# Nanobody design against an Orientia periplasmic divalent cation tolerance protein

Target, the periplasmic divalent cation tolerance protein from Orientia: MIDYENNSSNTEDYIIILTTIASNHKTEQIASKLVKLNLAACIQIDKVRSIYFWKNDICKSSEYRLMIKTISTNYQDIENVIRQLSDYDNPQIIQLKLSAGSNEYLNWISKSCKKQSQ

Starting nanobody, numbered sequentially along the chain: QVQLQESGGGLVQAGGSLRLSCAASGSDNGDELLTWYRQAPGKQREWVATMIDDDSASYASSVEGRFTLSRDNAKNTVYLQMNSLKPEDTAVYYCNLLYEGVTYWGQGTQVTVSS

All structures and binding outcomes here are computed predictions, and none comes from an assay.

## Contacts across the CDR loops

The first design makes Leu33Met and Val102Lys in the starting nanobody, our template. Leu33 rests against target Lys33, Leu37 and Val81, and Val102 against target Lys115. Should we expect binding to hold or change?

Result: It is predicted to change, much for the worse. Met33 keeps the same neighbors, but Lys102 finds no steady partner and binder Glu100 loses target Gln116. Repulsion from Lys115 may contribute, though methionine could also fit poorly.

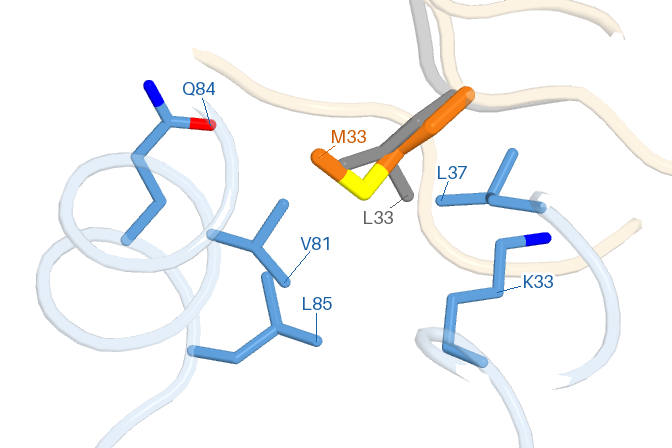
Leu33Met beside target Lys33, Leu37 and Val81, with the old side chain gray, the new one orange and target residues blue. In every panel, a dashed line is a polar contact in that particular model; the text counts only contacts that most of the models share.

Ser56 hydrogen-bonds to target Gln29, while Glu100 lies against target Gln116, bonded backbone to backbone. Would a design with Ser56Glu and Glu100Gln outcompete the template?

Result: Plausibly yes, as predicted binding improves. Glu56 keeps the Gln29 bond and adds a salt bridge to target Lys26, while Gln100 only grazes target Leu37, Asn38 and Lys115. The new charge pair is a likely contributor, and both edits enter the template.

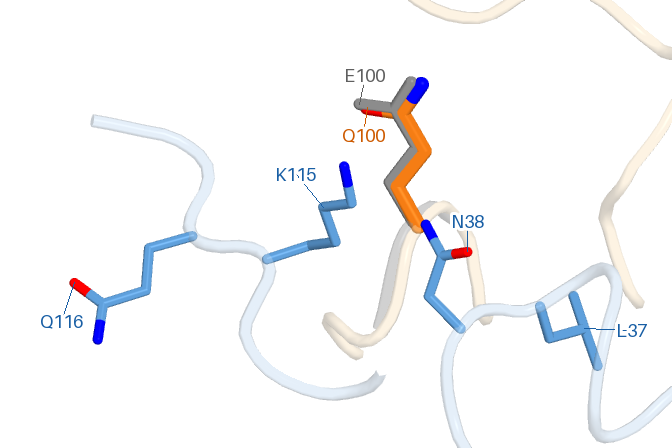
Glu100Gln with target Leu37, Asn38, Lys115 and Gln116.

Glu32 has a backbone hydrogen bond to target Lys33, and Asp53 a salt bridge to the same lysine. Do Glu32Gln and Asp53Asn make a better, worse or equivalent binder?

Result: Equivalent, by prediction, so the template stays. Gln32 keeps the backbone bond, while Asn53 loses the bridge and just brushes target Gln29. That bridge seems dispensable, perhaps because water competes for exposed charges.

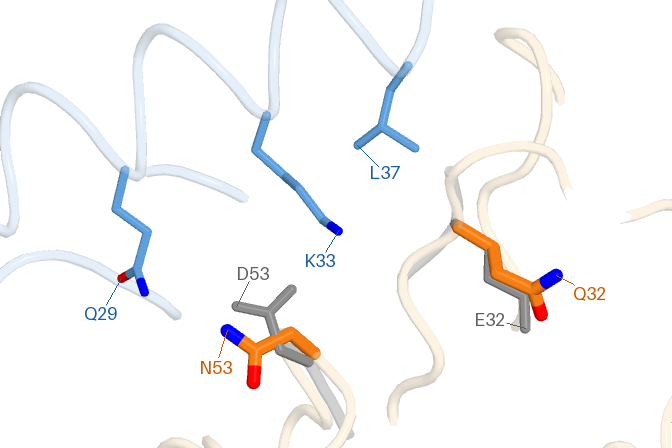
Glu32Gln and Asp53Asn with target Gln29, Lys33 and Leu37.

In CDR3, Leu98 sits against target Leu37 and Leu39, and Val102 now against target Gln116. Will Leu98Asn and Val102Ile leave binding intact?

Result: No, predicted binding is far worse, and the nanobody cannot be placed reliably. Burying a polar amide against leucines is probably costly, although the larger Ile102 may share the blame.

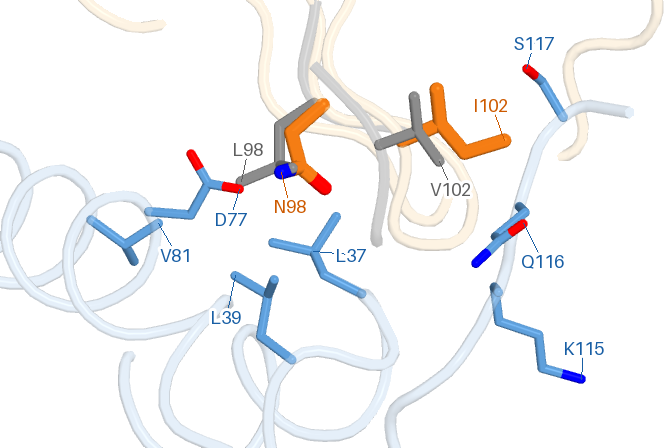
Leu98Asn and Val102Ile laid onto the earlier design's pose, near target Leu37, Leu39, Lys115 and Gln116.

Asp31 leans on target Lys36 in the template, and Tyr99 has no steady partner. Could a design with Asp31Glu and Tyr99Thr win out?

Result: It plausibly could, being predicted to bind better. Glu31 lies along target Lys33, Lys36 and Leu37 and forms a salt bridge with Lys33, while Thr99 skims Leu37. Glutamate's extra methylene may supply useful reach, though neither edit is tested alone. Both are carried forward.

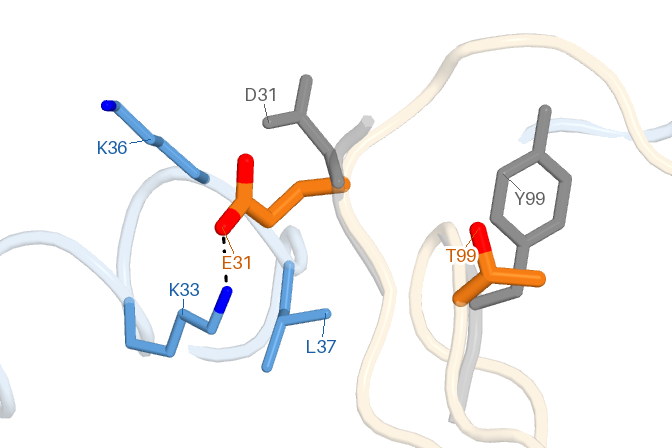
Asp31Glu and Tyr99Thr with target Lys33, Lys36 and Leu37.

Leu98Thr and Val102Gly shrink the side chains that meet target Leu37 and Leu39 and, in this template, target Lys115. Is the binder better, worse or equivalent?

Result: Worse, in the prediction. Thr98 reaches only Leu37, and Gly102 holds nothing steadily. Binder Gln100 gains contacts at target Lys36 and Leu37, but Thr50 and Gly101 lose hydrogen bonds to the target. Reduced nonpolar contact is a likely cause.

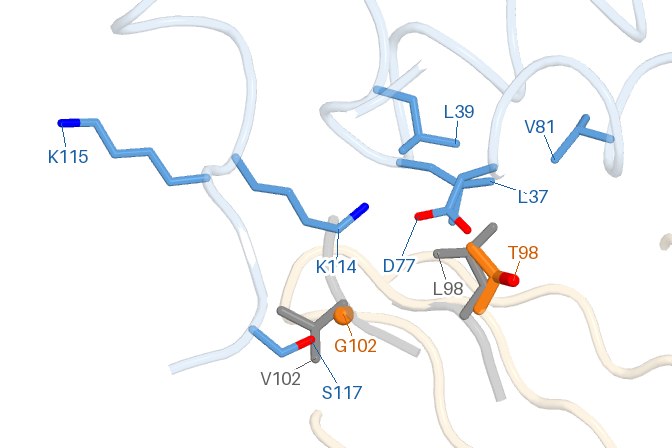
Leu98Thr and Val102Gly near target Leu37, Leu39 and Lys115.

## CDR1 and the bonds to the target's backbone

Asp28 makes no lasting contact, and Ser58 hydrogen-bonds to the backbone of target Gln84. Should Asp28Ile and Ser58Asn alter binding?

Result: Predicted binding stays about the same, and neither edit is kept. Ile28 remains free of the target, and Asn58 makes the same bond as serine, suggesting that either small polar group serves.

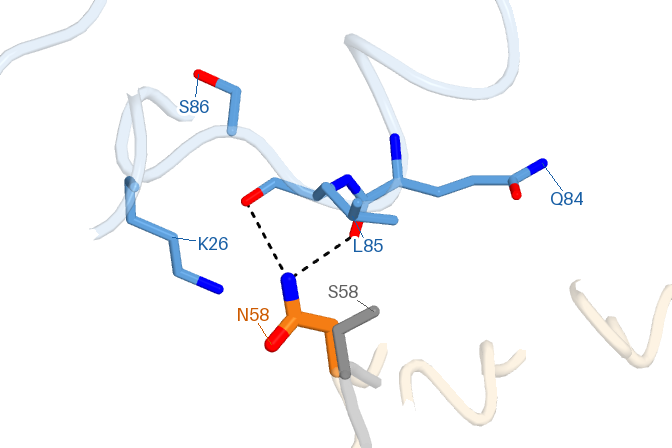
Ser58Asn with target Lys26, Gln84 and Leu85.

Asn29 has no regular partner, while Glu32 bonds through its backbone to target Lys33. Would a design with Asn29Ser and Glu32Gln beat the template?

Result: Plausibly not, as the predictions are evenly matched. Ser29 stays unengaged, and Gln32 now only brushes target Lys33 and Leu37. Position 32 again appears not to need its charge.

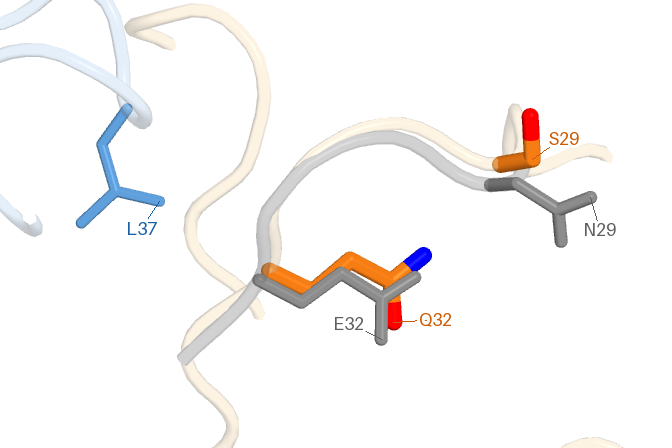
Glu32Gln and Asn29Ser with target Leu37.

Gly26 has no steady contact, whereas Glu31 lies along target Lys33, Lys36 and Leu37 and pairs with the charge of Lys33. How do Gly26Asp and Glu31Gln rate: better, worse or equivalent?

Result: They give a worse predicted binder. Asp26 finds no partner, and Gln31 loses the salt bridge and only grazes Lys36 and Leu37. These lysines probably prefer an acid nearby, but replacing Gly26 could also strain the loop.

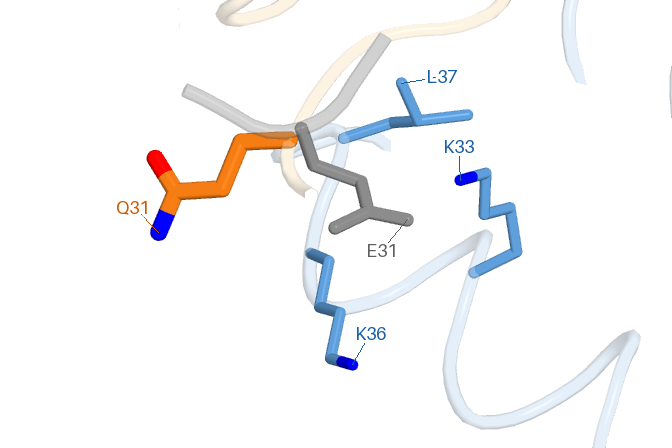
Glu31Gln with target Lys33, Lys36 and Leu37.

Ile52 rests on target Leu85 and has a backbone hydrogen bond to target Lys33. Gly101 bonds backbone to backbone with target Leu37. Does binding survive Ile52Thr and Gly101Thr unchanged?

Result: No, it is predicted to become far worse. The pose shifts, leaving Thr52 scarcely touching Lys33 and Leu85, and Thr101 skimming target Lys114 and Lys115. CDR3 gains contacts, but Glu56 loses its salt bridge. Thinner nonpolar cover for Leu85, or a branched residue in the CDR3 turn, could be responsible.

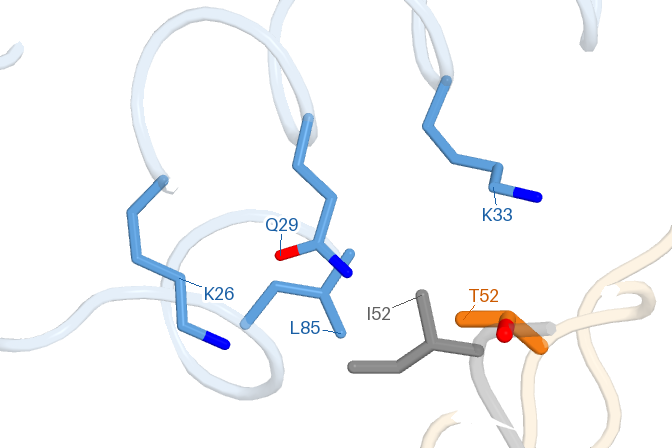
Ile52Thr with target Gln29, Lys33 and Leu85.

Ser27Gly changes a residue with no steady contact, and Gly101Asn again changes the one bonded to the backbone of target Leu37. Would this design outcompete the template?

Result: Probably not, since they are predicted to be about level, and the template stands. Gly27 stays unengaged, and Asn101 trades the bond for glancing contact with target Lys115 and Gln116. Binder Gln100 may compensate by engaging target Lys36, Leu37 and Asn38. Glycine at 101 thus looks replaceable.

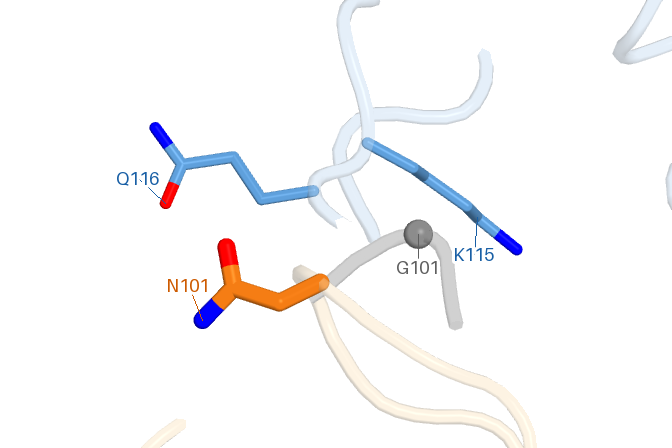
Gly101Asn near target Lys115 and Gln116, with the old binder laid onto the new pose.

## Facing target Lys26, Gln29 and Lys33

Gly26Phe alters an unengaged residue, and Glu56Arg replaces the salt bridge partner of target Lys26, which also hydrogen-bonds to target Gln29. Better binder, worse or equivalent?

Result: The predicted binder is worse. Phe26 gains no steady contact, and Arg56 merely lies against Gln29. A positive charge probably suits Lys26 poorly, although this design too gives up binder Gly26.

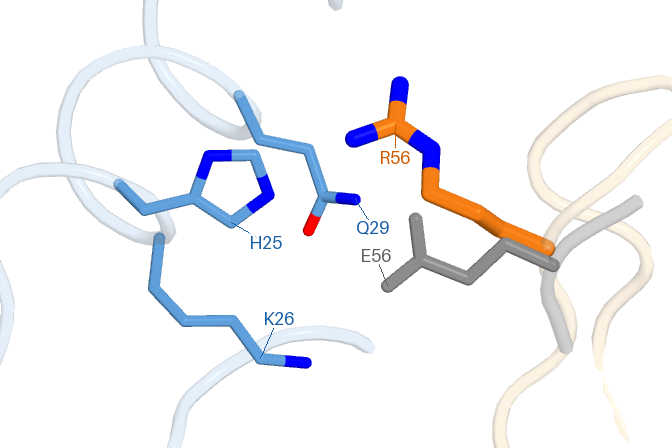
Glu56Arg with target His25, Lys26 and Gln29.

Glu56Pro replaces that same partner of Lys26 and Gln29, and Ser58Asn revisits the bond to the backbone of target Gln84. Should we expect binding to change?

Result: Yes, predicted binding falls sharply. Pro56 hardly reaches Gln29, and binder Ile52 loses its bond to target Lys33. Asn58 keeps its bond and adds one to Lys26. Because Asn58 is tolerated in an earlier design, suspicion falls on proline, which has no charge and constrains the backbone.

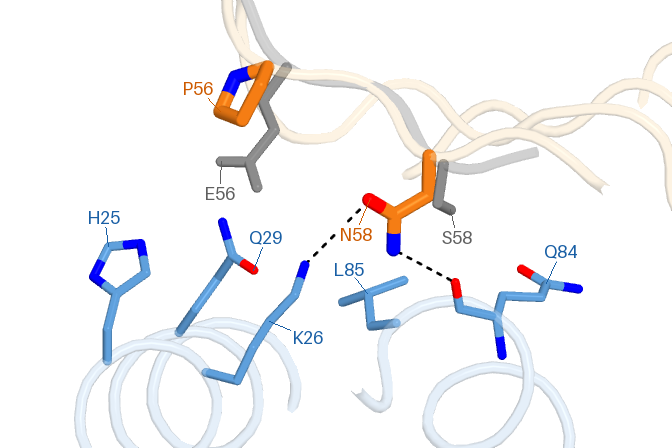
Ser58Asn and Glu56Pro with target Lys26, Gln29 and Gln84.

Binder Leu33 nestles against target Lys33, Leu37 and Val81, while Ser27 has no lasting partner. Would a design with Ser27Ala and Leu33Arg outdo the template?

Result: It would plausibly lose, with far worse predicted binding and no dependable pose. Position 27 tolerates glycine, so the likelier cause is arginine, which would bring a long, positive side chain to a greasy patch beside a lysine.

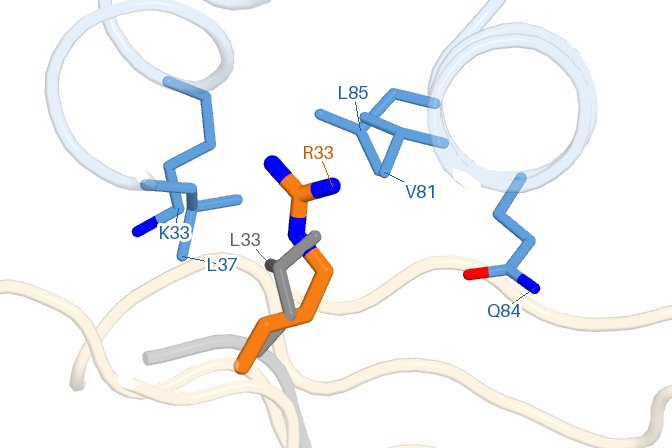
Leu33Arg laid onto the earlier design's pose, near target Lys33, Leu37 and Val81.

Ile52 meets target Leu85 and Lys33, and Gln100, as modelled in this template, lies against target Gln116 and bonds to its backbone. Are Ile52Glu and Gln100Leu better, worse or equivalent?

Result: Far worse by prediction, with no trustworthy placement on the target. A carboxylate against Leu85 would be costly to strip of water, which fits the loss seen with Thr52, but Leu100 cannot be cleared.

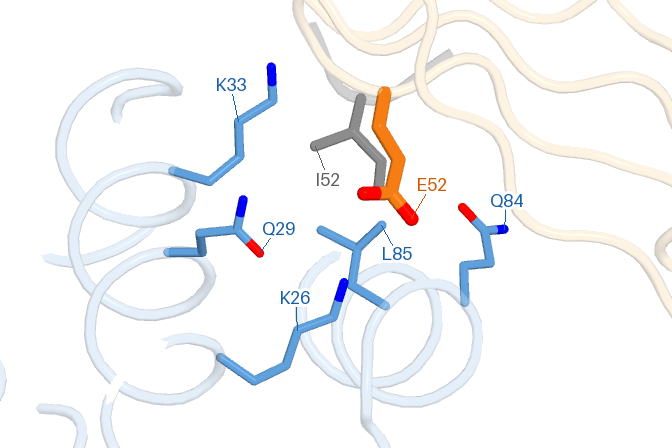
Ile52Glu with target Gln29, Lys33 and Leu85.

## Around target Asp77 and Gln84

Thr103 only just reaches target Asp77, and Asp28 has no steady contact. Will Asp28Ile and Thr103His leave binding as it is?

Result: They are predicted to change it for the better, and both join the template. His103 lies against Asp77 and hydrogen-bonds to it. Ile28 grazes the target's terminal Gln118, which binder Val2, Asn29 and Thr99 now engage. An earlier design with Ile28 brings no gain, so histidine's reach to the acid is the likelier explanation, though the edits may cooperate.

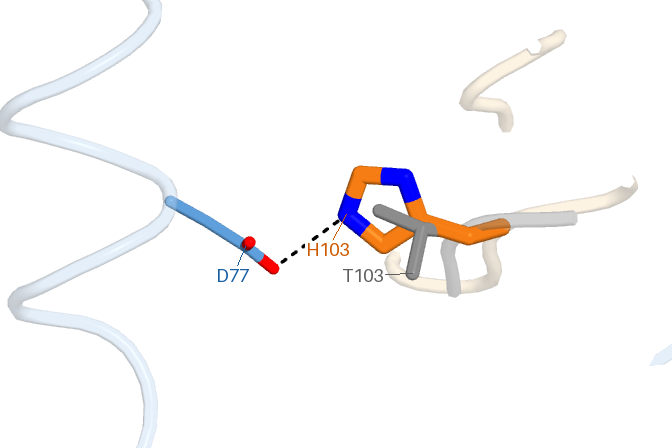
Thr103His with target Asp77.

Ser58 bonds to the backbone of target Gln84, and Leu98 now rests on target Leu37. Would a design with Ser58Asn and Leu98Phe displace the template?

Result: Plausibly not, for it is predicted to bind worse. Asn58 adds bonds to target Lys26 and the Leu85 backbone, and Phe98 extends to target Leu39 and Asp77. Yet binder Val2 and Asn29 lose Gln118, and Asp53 loses its salt bridge. The ring may be too bulky, gaining local contacts while disturbing the wider fit.

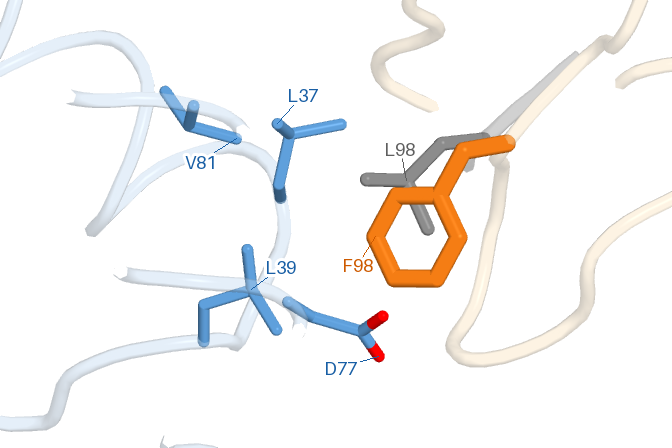
Leu98Phe with target Leu37, Leu39, Asp77 and Val81.

Glu32 bonds through its backbone to target Lys33, and Ser58 bonds to the backbone of target Gln84. Do Glu32Ser and Ser58Thr give a better, worse or equivalent binder?

Result: An equivalent one is predicted, and the template stays. Both bonds persist. Binder Asn29 loses its bond to Gln118 and Glu31 its hold on Lys33, but Gly30 gains a backbone bond to that lysine, perhaps compensating.

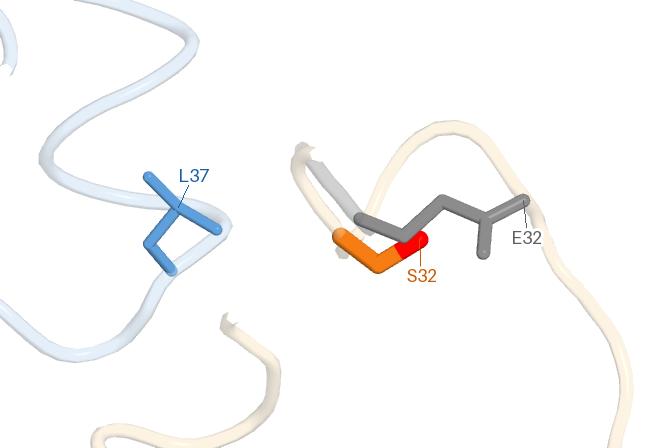
Glu32Ser with target Leu37.

## The interface as a whole

The best design carries Asp28Ile, Asp31Glu, Ser56Glu, Tyr99Thr, Glu100Gln and Thr103His, and is predicted to bind far better than the starting nanobody, with a confidently modelled interface.

Its sequence: QVQLQESGGGLVQAGGSLRLSCAASGSINGEELLTWYRQAPGKQREWVATMIDDDEASYASSVEGRFTLSRDNAKNTVYLQMNSLKPEDTAVYYCNLLTQGVHYWGQGTQVTVSS

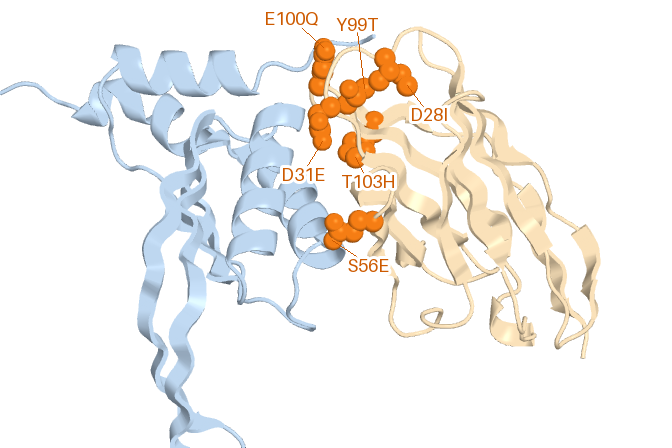
The final complex, with the target pale blue, the binder pale orange and side chains that differ from the start as orange spheres.

What does this target want? Since edits come in pairs, each preference is an inference. The predictions favor a nonpolar center, with binder Leu33, Ile52 and Leu98 covering target Leu37, Val81 and Leu85. Every design that alters these fares worse, whether the replacement is polar, charged or a different hydrophobe. The same holds for Val102, beside target Lys115.

Around that center, the predictions favor glutamate at binder 31 and 56, facing target Lys33 and Lys26, and histidine at 103, facing target Asp77. Binder Tyr37, Trp47 and Thr50 hold target Gln84, whose backbone accepts serine, threonine or asparagine at 58. CDR3 also meets the target's tail at Gln116 and Gln118.

Binder positions 27, 29, 32 and 53 appear forgiving, and 101 accepts asparagine. The predictions argue against positive charge beside the target's lysines, proline at 56, and added contacts that come at the expense of the overall fit.